# Single substitutions in a minibinder against a C-type lysozyme inhibitor domain-containing protein

The target was a C-type lysozyme inhibitor domain-containing protein from Cyanobacteriota, with this sequence: MKTLFKRVTLFFTLPICISGYFSLPAAADSTADLILSTQCQGGYTINIWRNYQSGELLYRAISPNGNLSLGGGTSQATEGVRVYKFGSGNYEYWVWDGTLDDPQAGTLEVYQNNRLLMQQACTRS

The starting design was a 63-residue minibinder: QKFSESDINLLFAFIHRIAAQQQDGGDADEIDDLVEEIVDAIEDNDYDKFQKAMDELAKKLKA

Predicted structure:
């Protein structure tokens, strides 16, 4: 399939010298695409990934206080602004990709049982 | 509101730790009640209640 070569640009030709054989690192290394990286108040980096095979959306928060990984996310477009939603127990994490006025701005919202707990301003990396 | 940005950032850190710990099970009801109490204190502008609930939550989240 010729579409595989369009995704290879994310991968480096590894320095492994294999005479007569080569690994197909693109197939082994291509698990997900990074679709959003945003920096949120509190020193958090929020990364949204999409799994190539399943299309599953993945949430990864990276911070000095620890990391969180969530799966099973959904995506929704609301009046020209996309939101990614992830659940964990009684909590739901909404990551807004931009605002109507500023596509580089965004928001992380956290809900508990549909009650808004907090909002943190974010800036697309 | 009189709550500092660092107070809110600490709550945000605790909420992320709650999600990580609840993947293994735990005292979900008690932790959820503390989170609700914290948000109530913010809405009521009650810093003493906020501090006490945050201290209790920190104890629950320590391994």
């Amino acid at each position: 399939m010729k579409t595989l070569f369009k995704r290879v640009t994310l991968f480096f030709t590894l320095p492994i010298c294999i005479s007569g054989y080569f690994s197909l690192p693109a197939a082994a290394d291509s698990t997900a695409d990074l679709i959003l990286s945003t920096q949120c108040q509190g020193g958090y980096t929020i990364n949204i990934w999409r799994n190539y095979q399943s299309g599953e959306l993945l949430y990864r928060a990276i911070s000095p206080n620890g990391n969180l990984s969530l799966g099973g996310g959904t995506s929704q477009a609301t009046e020209g602004v996309r939101v990614y939603k992830f659940g964990s127990g009684n909590y739901e994490y909404w990551v807004w990709d931009g605002t109507l006025d500023d596509p580089q701005a965004g928001t992380l919202e956290v809900y508990q049982n549909n009650r808004l707990l907090m909002q943190q301003a974010c800036t697309r990396s | 509101q009189k709550f500092s940005e660092s107070d809110i950032n600490l709550l945000f850190a605790f909420i992320h730790r709650i999600a990580a710990q609840q993947q293994d099970g735990g005292d979900a009801d008690e932790i959820d009640d503390l989170v609700e109490e914290i948000v109530d204190a913010i809405e009521d502008n009650d810093y003493d209640k906020f501090q006490k609930a945050m201290d209790e939550l920190a104890k629950k989240l320590k391994a």

The site lay across the target's β-strands and adjoining loops. The binder's first helix faced a largely aromatic and aliphatic surface that included target Y44, L68, Y91, Y93 and M118. Its second helix ran past target N90, Q112, R115 and L117. All structures were generated computationally, and all effects on binding were predicted from those models rather than measured.

Each design carried a substitution in the binder and was compared with the reference, the best design up to that point.

## Design 1: F12L

F12, in the binder's first helix, lay against target Y44, L108, V110, M118 and Q120. Its replacement by leucine was favored by the calculation, and F12L became the reference. The leucine kept Y44, M118 and Q120 but no longer reached L108 or V110. Since contacts were lost, the benefit may have come from a smaller hydrophobic side chain fitting more comfortably than the rigid ring.

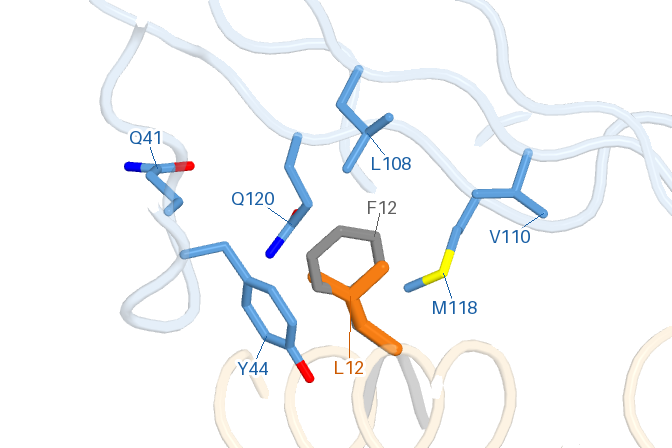
F12L beside target Y44, L108, V110, M118 and Q120, with the old side chain in gray, the new one in orange and target residues in blue. Throughout, dashed lines are the polar contacts of just the one model drawn; the text follows the consensus of the predictions, so the two can differ.

## Design 2: L11N

The neighboring binder residue, L11, rested on target M118. Asparagine here gave a predicted loss and was not kept. It had no lasting contact with the target, and binder N9 lost target G42 and Q120. New contacts elsewhere, including binder I15 with target M118, did not compensate. A polar amide was probably a poor partner for methionine, and asparagine also favors helices less than leucine does.

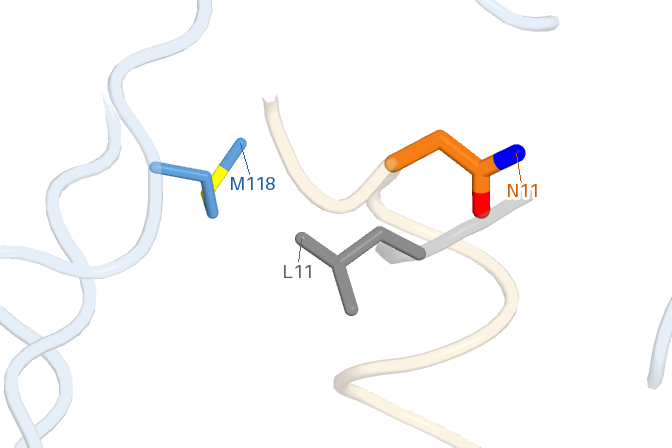
L11N and target M118.

## Design 3: Q1E

Q1, at the binder's N-terminus, had no persistent contact with the target. Changing it to glutamate left predicted binding about the same, so the reference stood. The glutamate also found no partner, which presumably made its charge unimportant.

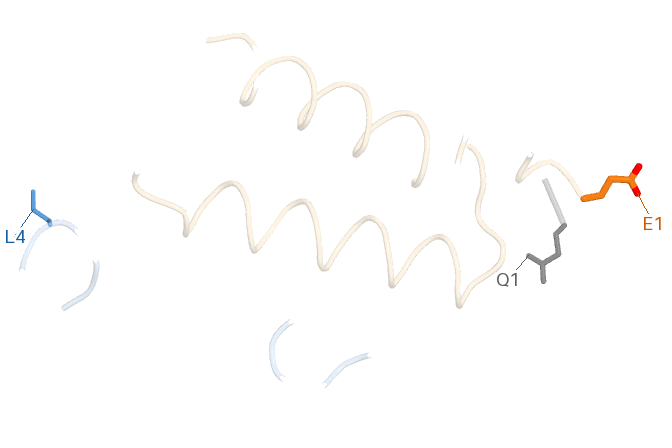
Q1E with target L4.

## Design 4: I42H

I42 belonged to the binder's second helix and did not engage the target. The calculation was indifferent to histidine in its place, and I42 was retained. The histidine likewise stayed out of the interface. Binder I15 gained target M118 while binder V35 lost target Q112, with no evident net effect.

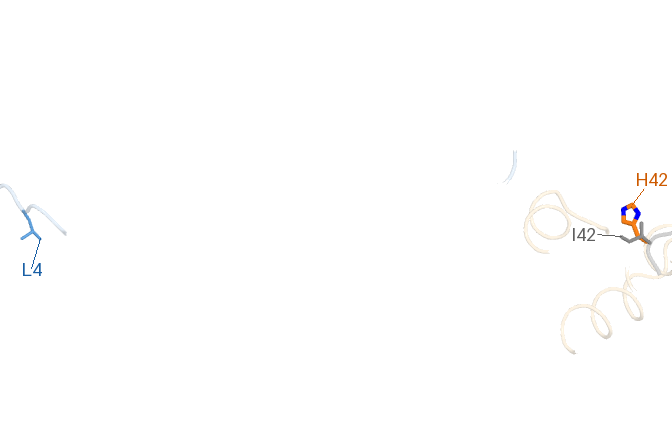
I42H with target L4.

## Design 5: H16F

H16, in the binder's first helix, sat among target Y44, L68 and Y93 and hydrogen-bonded to target Y59. Phenylalanine was disfavored by the calculation and was dropped. Its ring kept Y44 and Y93 and reached target A61 and L108, but gave up L68 and the hydrogen bond. The tyrosine hydroxyls around this position may have needed a polar partner, which a larger, purely nonpolar ring could not supply.

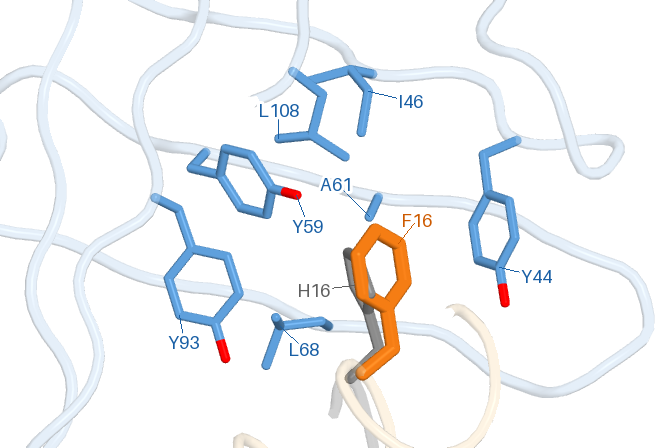
H16F among target Y44, Y59, A61, L68, Y93 and L108.

## Design 6: E43D

Binder E43, in the second helix, formed a salt bridge with target R115. Shortening it to aspartate produced no appreciable predicted change, and the glutamate stayed. The salt bridge survived, perhaps because the long, flexible arginine could meet a carboxylate at either distance.

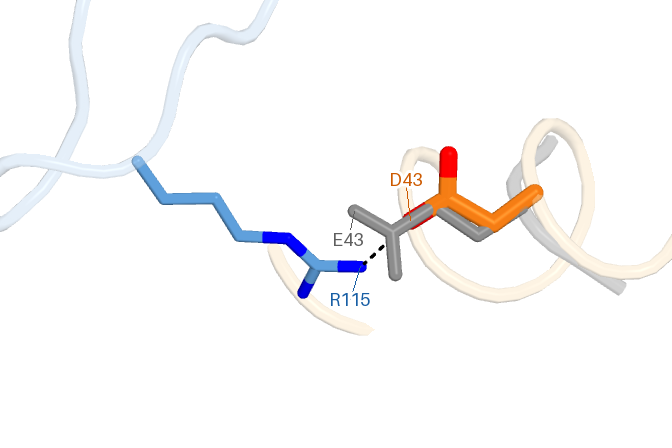
E43D and target R115.

## Design 7: H16W

Tryptophan replaced binder H16, which touched target Y44, L68 and Y93 and hydrogen-bonded to Y59. The result was a predicted loss, leaving the reference as it was. The model could not place this binder reliably, so no new contacts could be assigned. Together with H16F, the result suggested that there was little room for a larger aromatic ring.

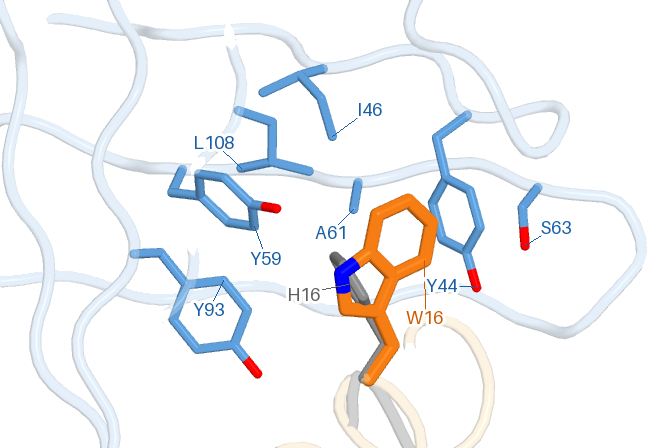
H16W, with the variant overlaid on the earlier design's pose, near target Y44, Y59, A61, Y93 and L108.

## Design 8: E5F

Binder E5, early in the first helix, had hydrogen-bonded to target Q41 in the starting design but had no regular partner in the reference. Phenylalanine was neither favored nor disfavored, and was not adopted. Binder I8 gained contact with target M118, but the new ring itself found no surface to settle against.

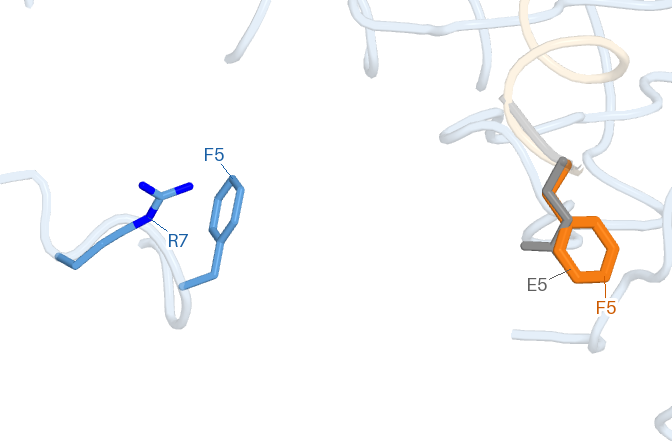
Binder substitution E5F with the target's F5 and R7.

## Design 9: I8V

I8, a turn further along the binder helix, only grazed target M118 and Q120. With valine, predicted binding was essentially unchanged, and the isoleucine was kept. Valine brushed the same residues, so the extra carbon had probably contributed little at this edge of the site.

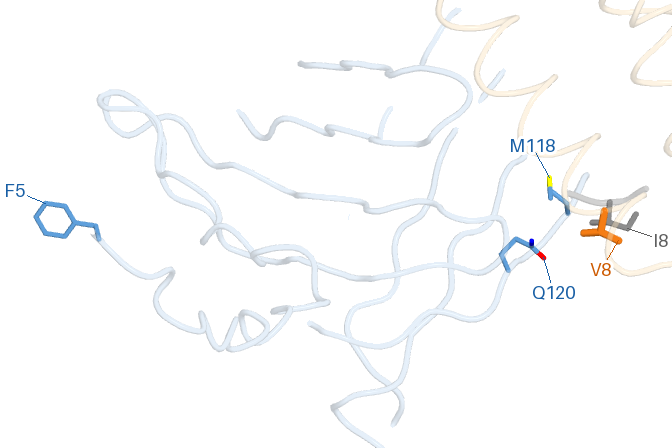
I8V near target F5, M118 and Q120.

## Design 10: D32E

D32, in the binder's second helix, hydrogen-bonded to target N90 and Y91, lay against the Y91 side chain and bonded through its backbone to target Q112. The calculation disfavored glutamate, so D32 remained. The longer side chain kept the bonds to N90 and Q112 and added one to target N113, but lost Y91 entirely. As the charge was the same, length probably mattered: aspartate held its carboxylate where both N90 and Y91 could reach it.

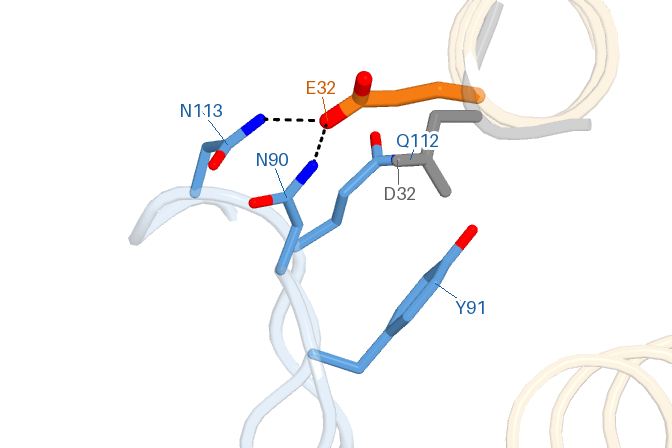
D32E with target N90, Y91, Q112 and N113.

## Design 11: I18A

Binder I18, in the first helix, leaned on target Y91. Trimming it to alanine brought a predicted loss, and the substitution was discarded. Alanine fell short of the target. Binder I15 and Q22 now met Y91, while I15 lost target Y93. These rearrangements apparently did not replace the hydrophobic bulk that isoleucine had provided beside the ring.

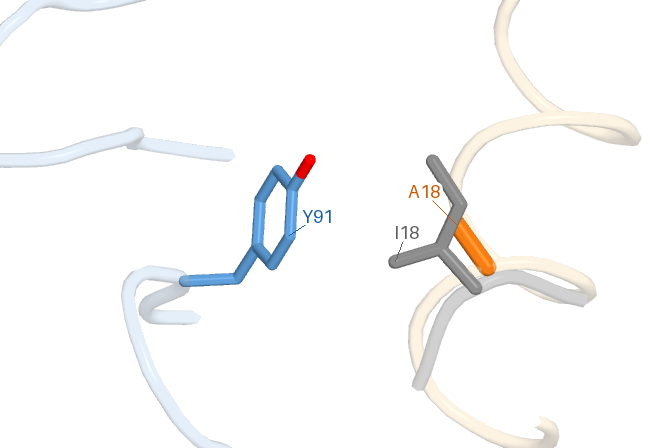
I18A and target Y91.

## Design 12: L11S

Serine was substituted for binder L11, the leucine in contact with target M118. The predicted loss was large, and L11 was retained. No dependable bound arrangement emerged, so contacts could not explain the result. Both polar replacements had fared poorly, suggesting that leucine supplied useful hydrophobic surface, supported the binder's own helix, or both.

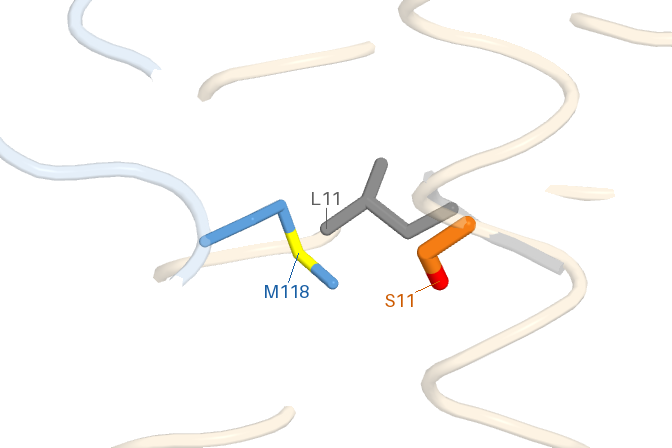
L11S and target M118.

## Design 13: L12V

L12 of the reference touched target Y44, M118 and Q120. Valine was disfavored by the calculation, and the leucine stayed. Valine touched the same residues, so the identity of the partners did not account for the difference. Being shorter and β-branched, it may have filled the space less well and suited the helix less. Leucine, intermediate in size, was thus preferred to both phenylalanine and valine.

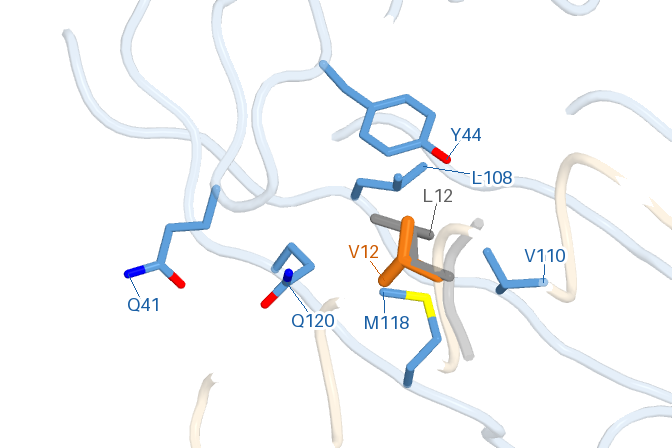
L12V beside target Y44, L108, V110, M118 and Q120.

## Design 14: Q23L

Q23, in the loop after the binder's first helix, had initially hydrogen-bonded to the backbone of target S69 but was unengaged in the reference. Leucine made no clear difference to the prediction and was not carried forward. It too remained free of the target, so its hydrophobic surface apparently went unused.

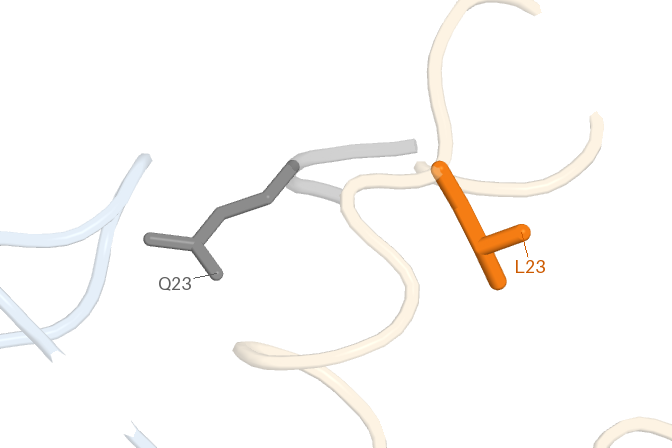
Q23L, with the old binder overlaid on the new pose and no target residue near enough to be drawn.

## Design 15: E36S

Binder E36, in the second helix, made only glancing contact with target Q112 and R115. Serine yielded a predicted gain, and F12L+E36S became the reference. S36 hydrogen-bonded to R115 through both its side chain and its backbone. Elsewhere, binder I15 gained target M118 and binder V35 lost target Q112. The glutamate had formed no salt bridge despite its charge, and a small hydroxyl-bearing residue probably let the arginine come closer to the helix.

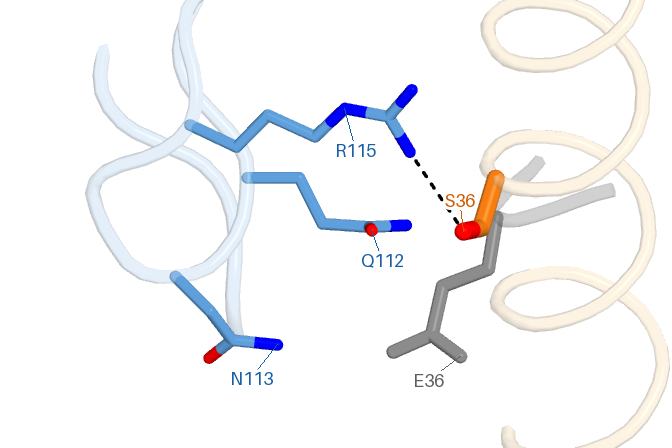
E36S with target Q112, N113 and R115.

## Design 16: I18L

In this reference, binder I18 touched target Y91 only lightly. Exchanging it for leucine was neutral in the calculation, and isoleucine was kept. Leucine made the same faint contact. Set beside the loss with alanine, this suggested that hydrophobic bulk mattered here more than the pattern of branching.

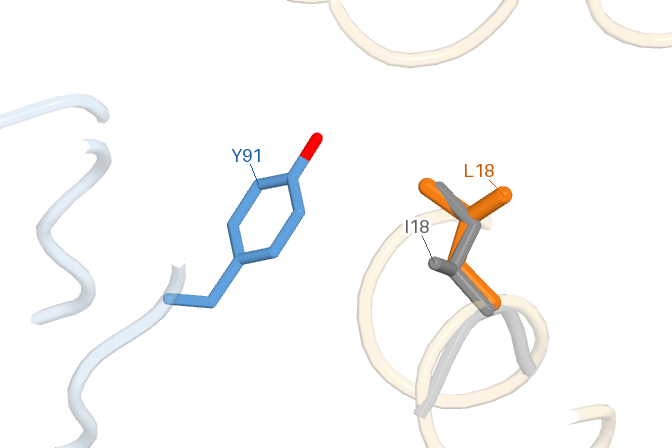
I18L and target Y91.

## Design 17: D40N

Binder D40, in the second helix, formed a salt bridge with target R115. Its uncharged counterpart, asparagine, left the prediction much as before and was not adopted. N40 hydrogen-bonded to R115, although the backbone bond from binder S36 to that arginine disappeared. A neutral partner seemed sufficient, possibly because binder E43 still offered a negative charge.

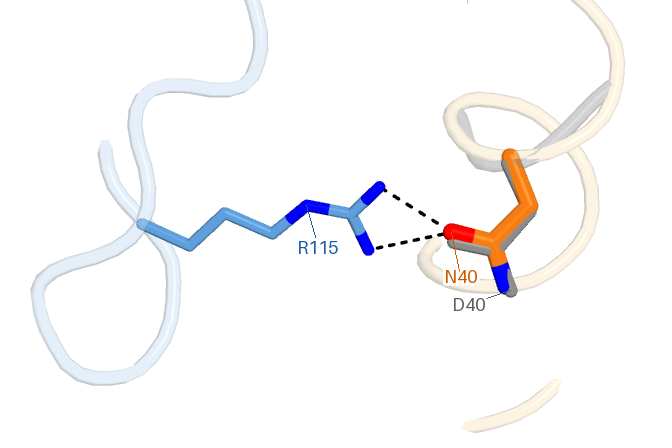
D40N and target R115.

## Design 18: E43Y

Tyrosine took the place of binder E43, the other salt-bridge partner of target R115. There was neither a predicted gain nor a loss, and the reference stood. Y43 hydrogen-bonded to the backbone of target L116 instead. Contacts shifted elsewhere too: binder L12 exchanged target Q120 for L108, and binder S36 lost its backbone bond to R115. The changes may have balanced, with binder D40 still available to pair with the arginine.

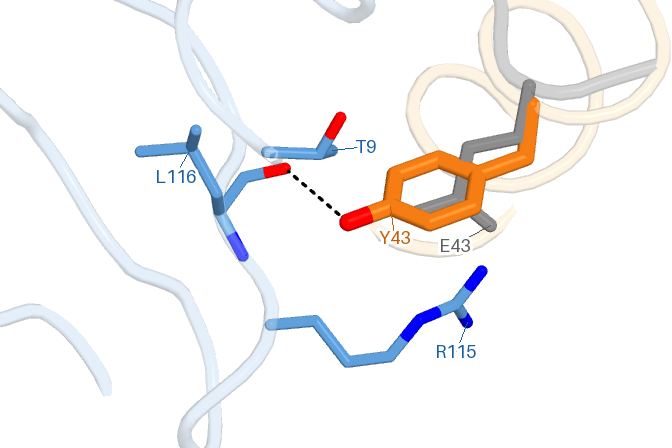
E43Y, with the old binder overlaid on the new pose, near target T9, R115 and L116.

## Design 19: H16N

Binder H16 still lay among target Y44, L68 and Y93, with a hydrogen bond to Y59. Asparagine was favored by the calculation and was carried forward. N16 gave up Y59 but hydrogen-bonded to Y44 and Y93 while keeping contact with L68. Binder I15 gained target Y91, and the backbone of binder A19 bonded to target S88. Earlier in the helix, binder N9, L11 and L12 lost target G42, M118 and Q120, respectively.

A compact amide, able to donate and accept hydrogen bonds, probably suited the tyrosine hydroxyls better than any of the rings tried. Its size may also have let this part of the helix settle closer to the strands.

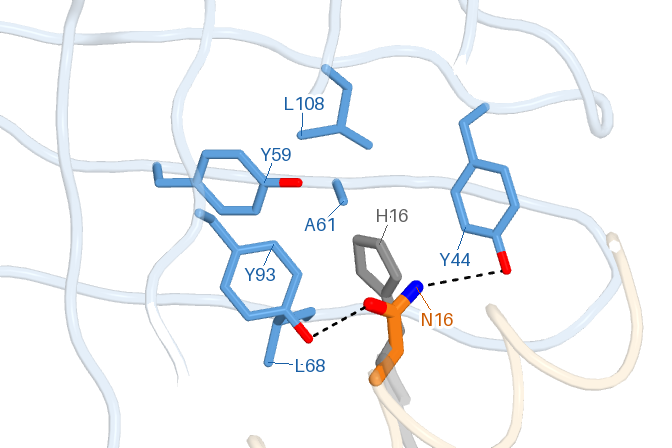
H16N among target Y44, Y59, A61, L68, Y93 and L108.

## The resulting design

The best design overall was F12L+H16N+E36S: QKFSESDINLLLAFINRIAAQQQDGGDADEIDDLVSEIVDAIEDNDYDKFQKAMDELAKKLKA

It showed a large predicted gain over the starting design, and its interface was modelled with confidence.

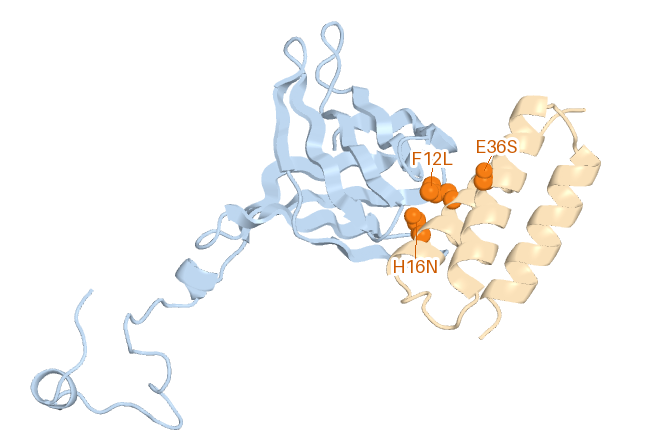
The final complex, with the target in pale blue, the binder in pale orange and the side chains that differ from the start as orange spheres.

## What the predictions favored against this target

On the binder's first helix, the predictions favored leucine at position 12, against target Y44 and M118, and a small polar amide at position 16, bonded to target Y44 and Y93. Position 18 did best with isoleucine or leucine beside target Y91. Leucine was also preferred at position 11, although its M118 contact was absent from the final model. Binder I15 and A19, never varied, covered target Y91, L68 and Y93.

On the second helix, the calculation favored aspartate at position 32 for target N90 and Y91, and serine at position 36 for target R115. Binder V35 and V39, also untested, lay against target L117. Binder D40 and E43 formed salt bridges with R115, but either could be replaced singly by a neutral hydrogen-bonding residue without a predicted loss. Substitutions at binder positions 1, 5, 8, 23 and 42 made little difference.

The choices to avoid, according to the predictions, were phenylalanine or tryptophan at 16, polar residues at 11, phenylalanine or valine at 12, alanine at 18 and glutamate at 32. All the favored substitutions made a side chain smaller, but shrinking alone was not enough. The models favored residues sized to their place, with hydrophobic bulk against the target's nonpolar surface and short polar groups at its hydrogen-bonding partners.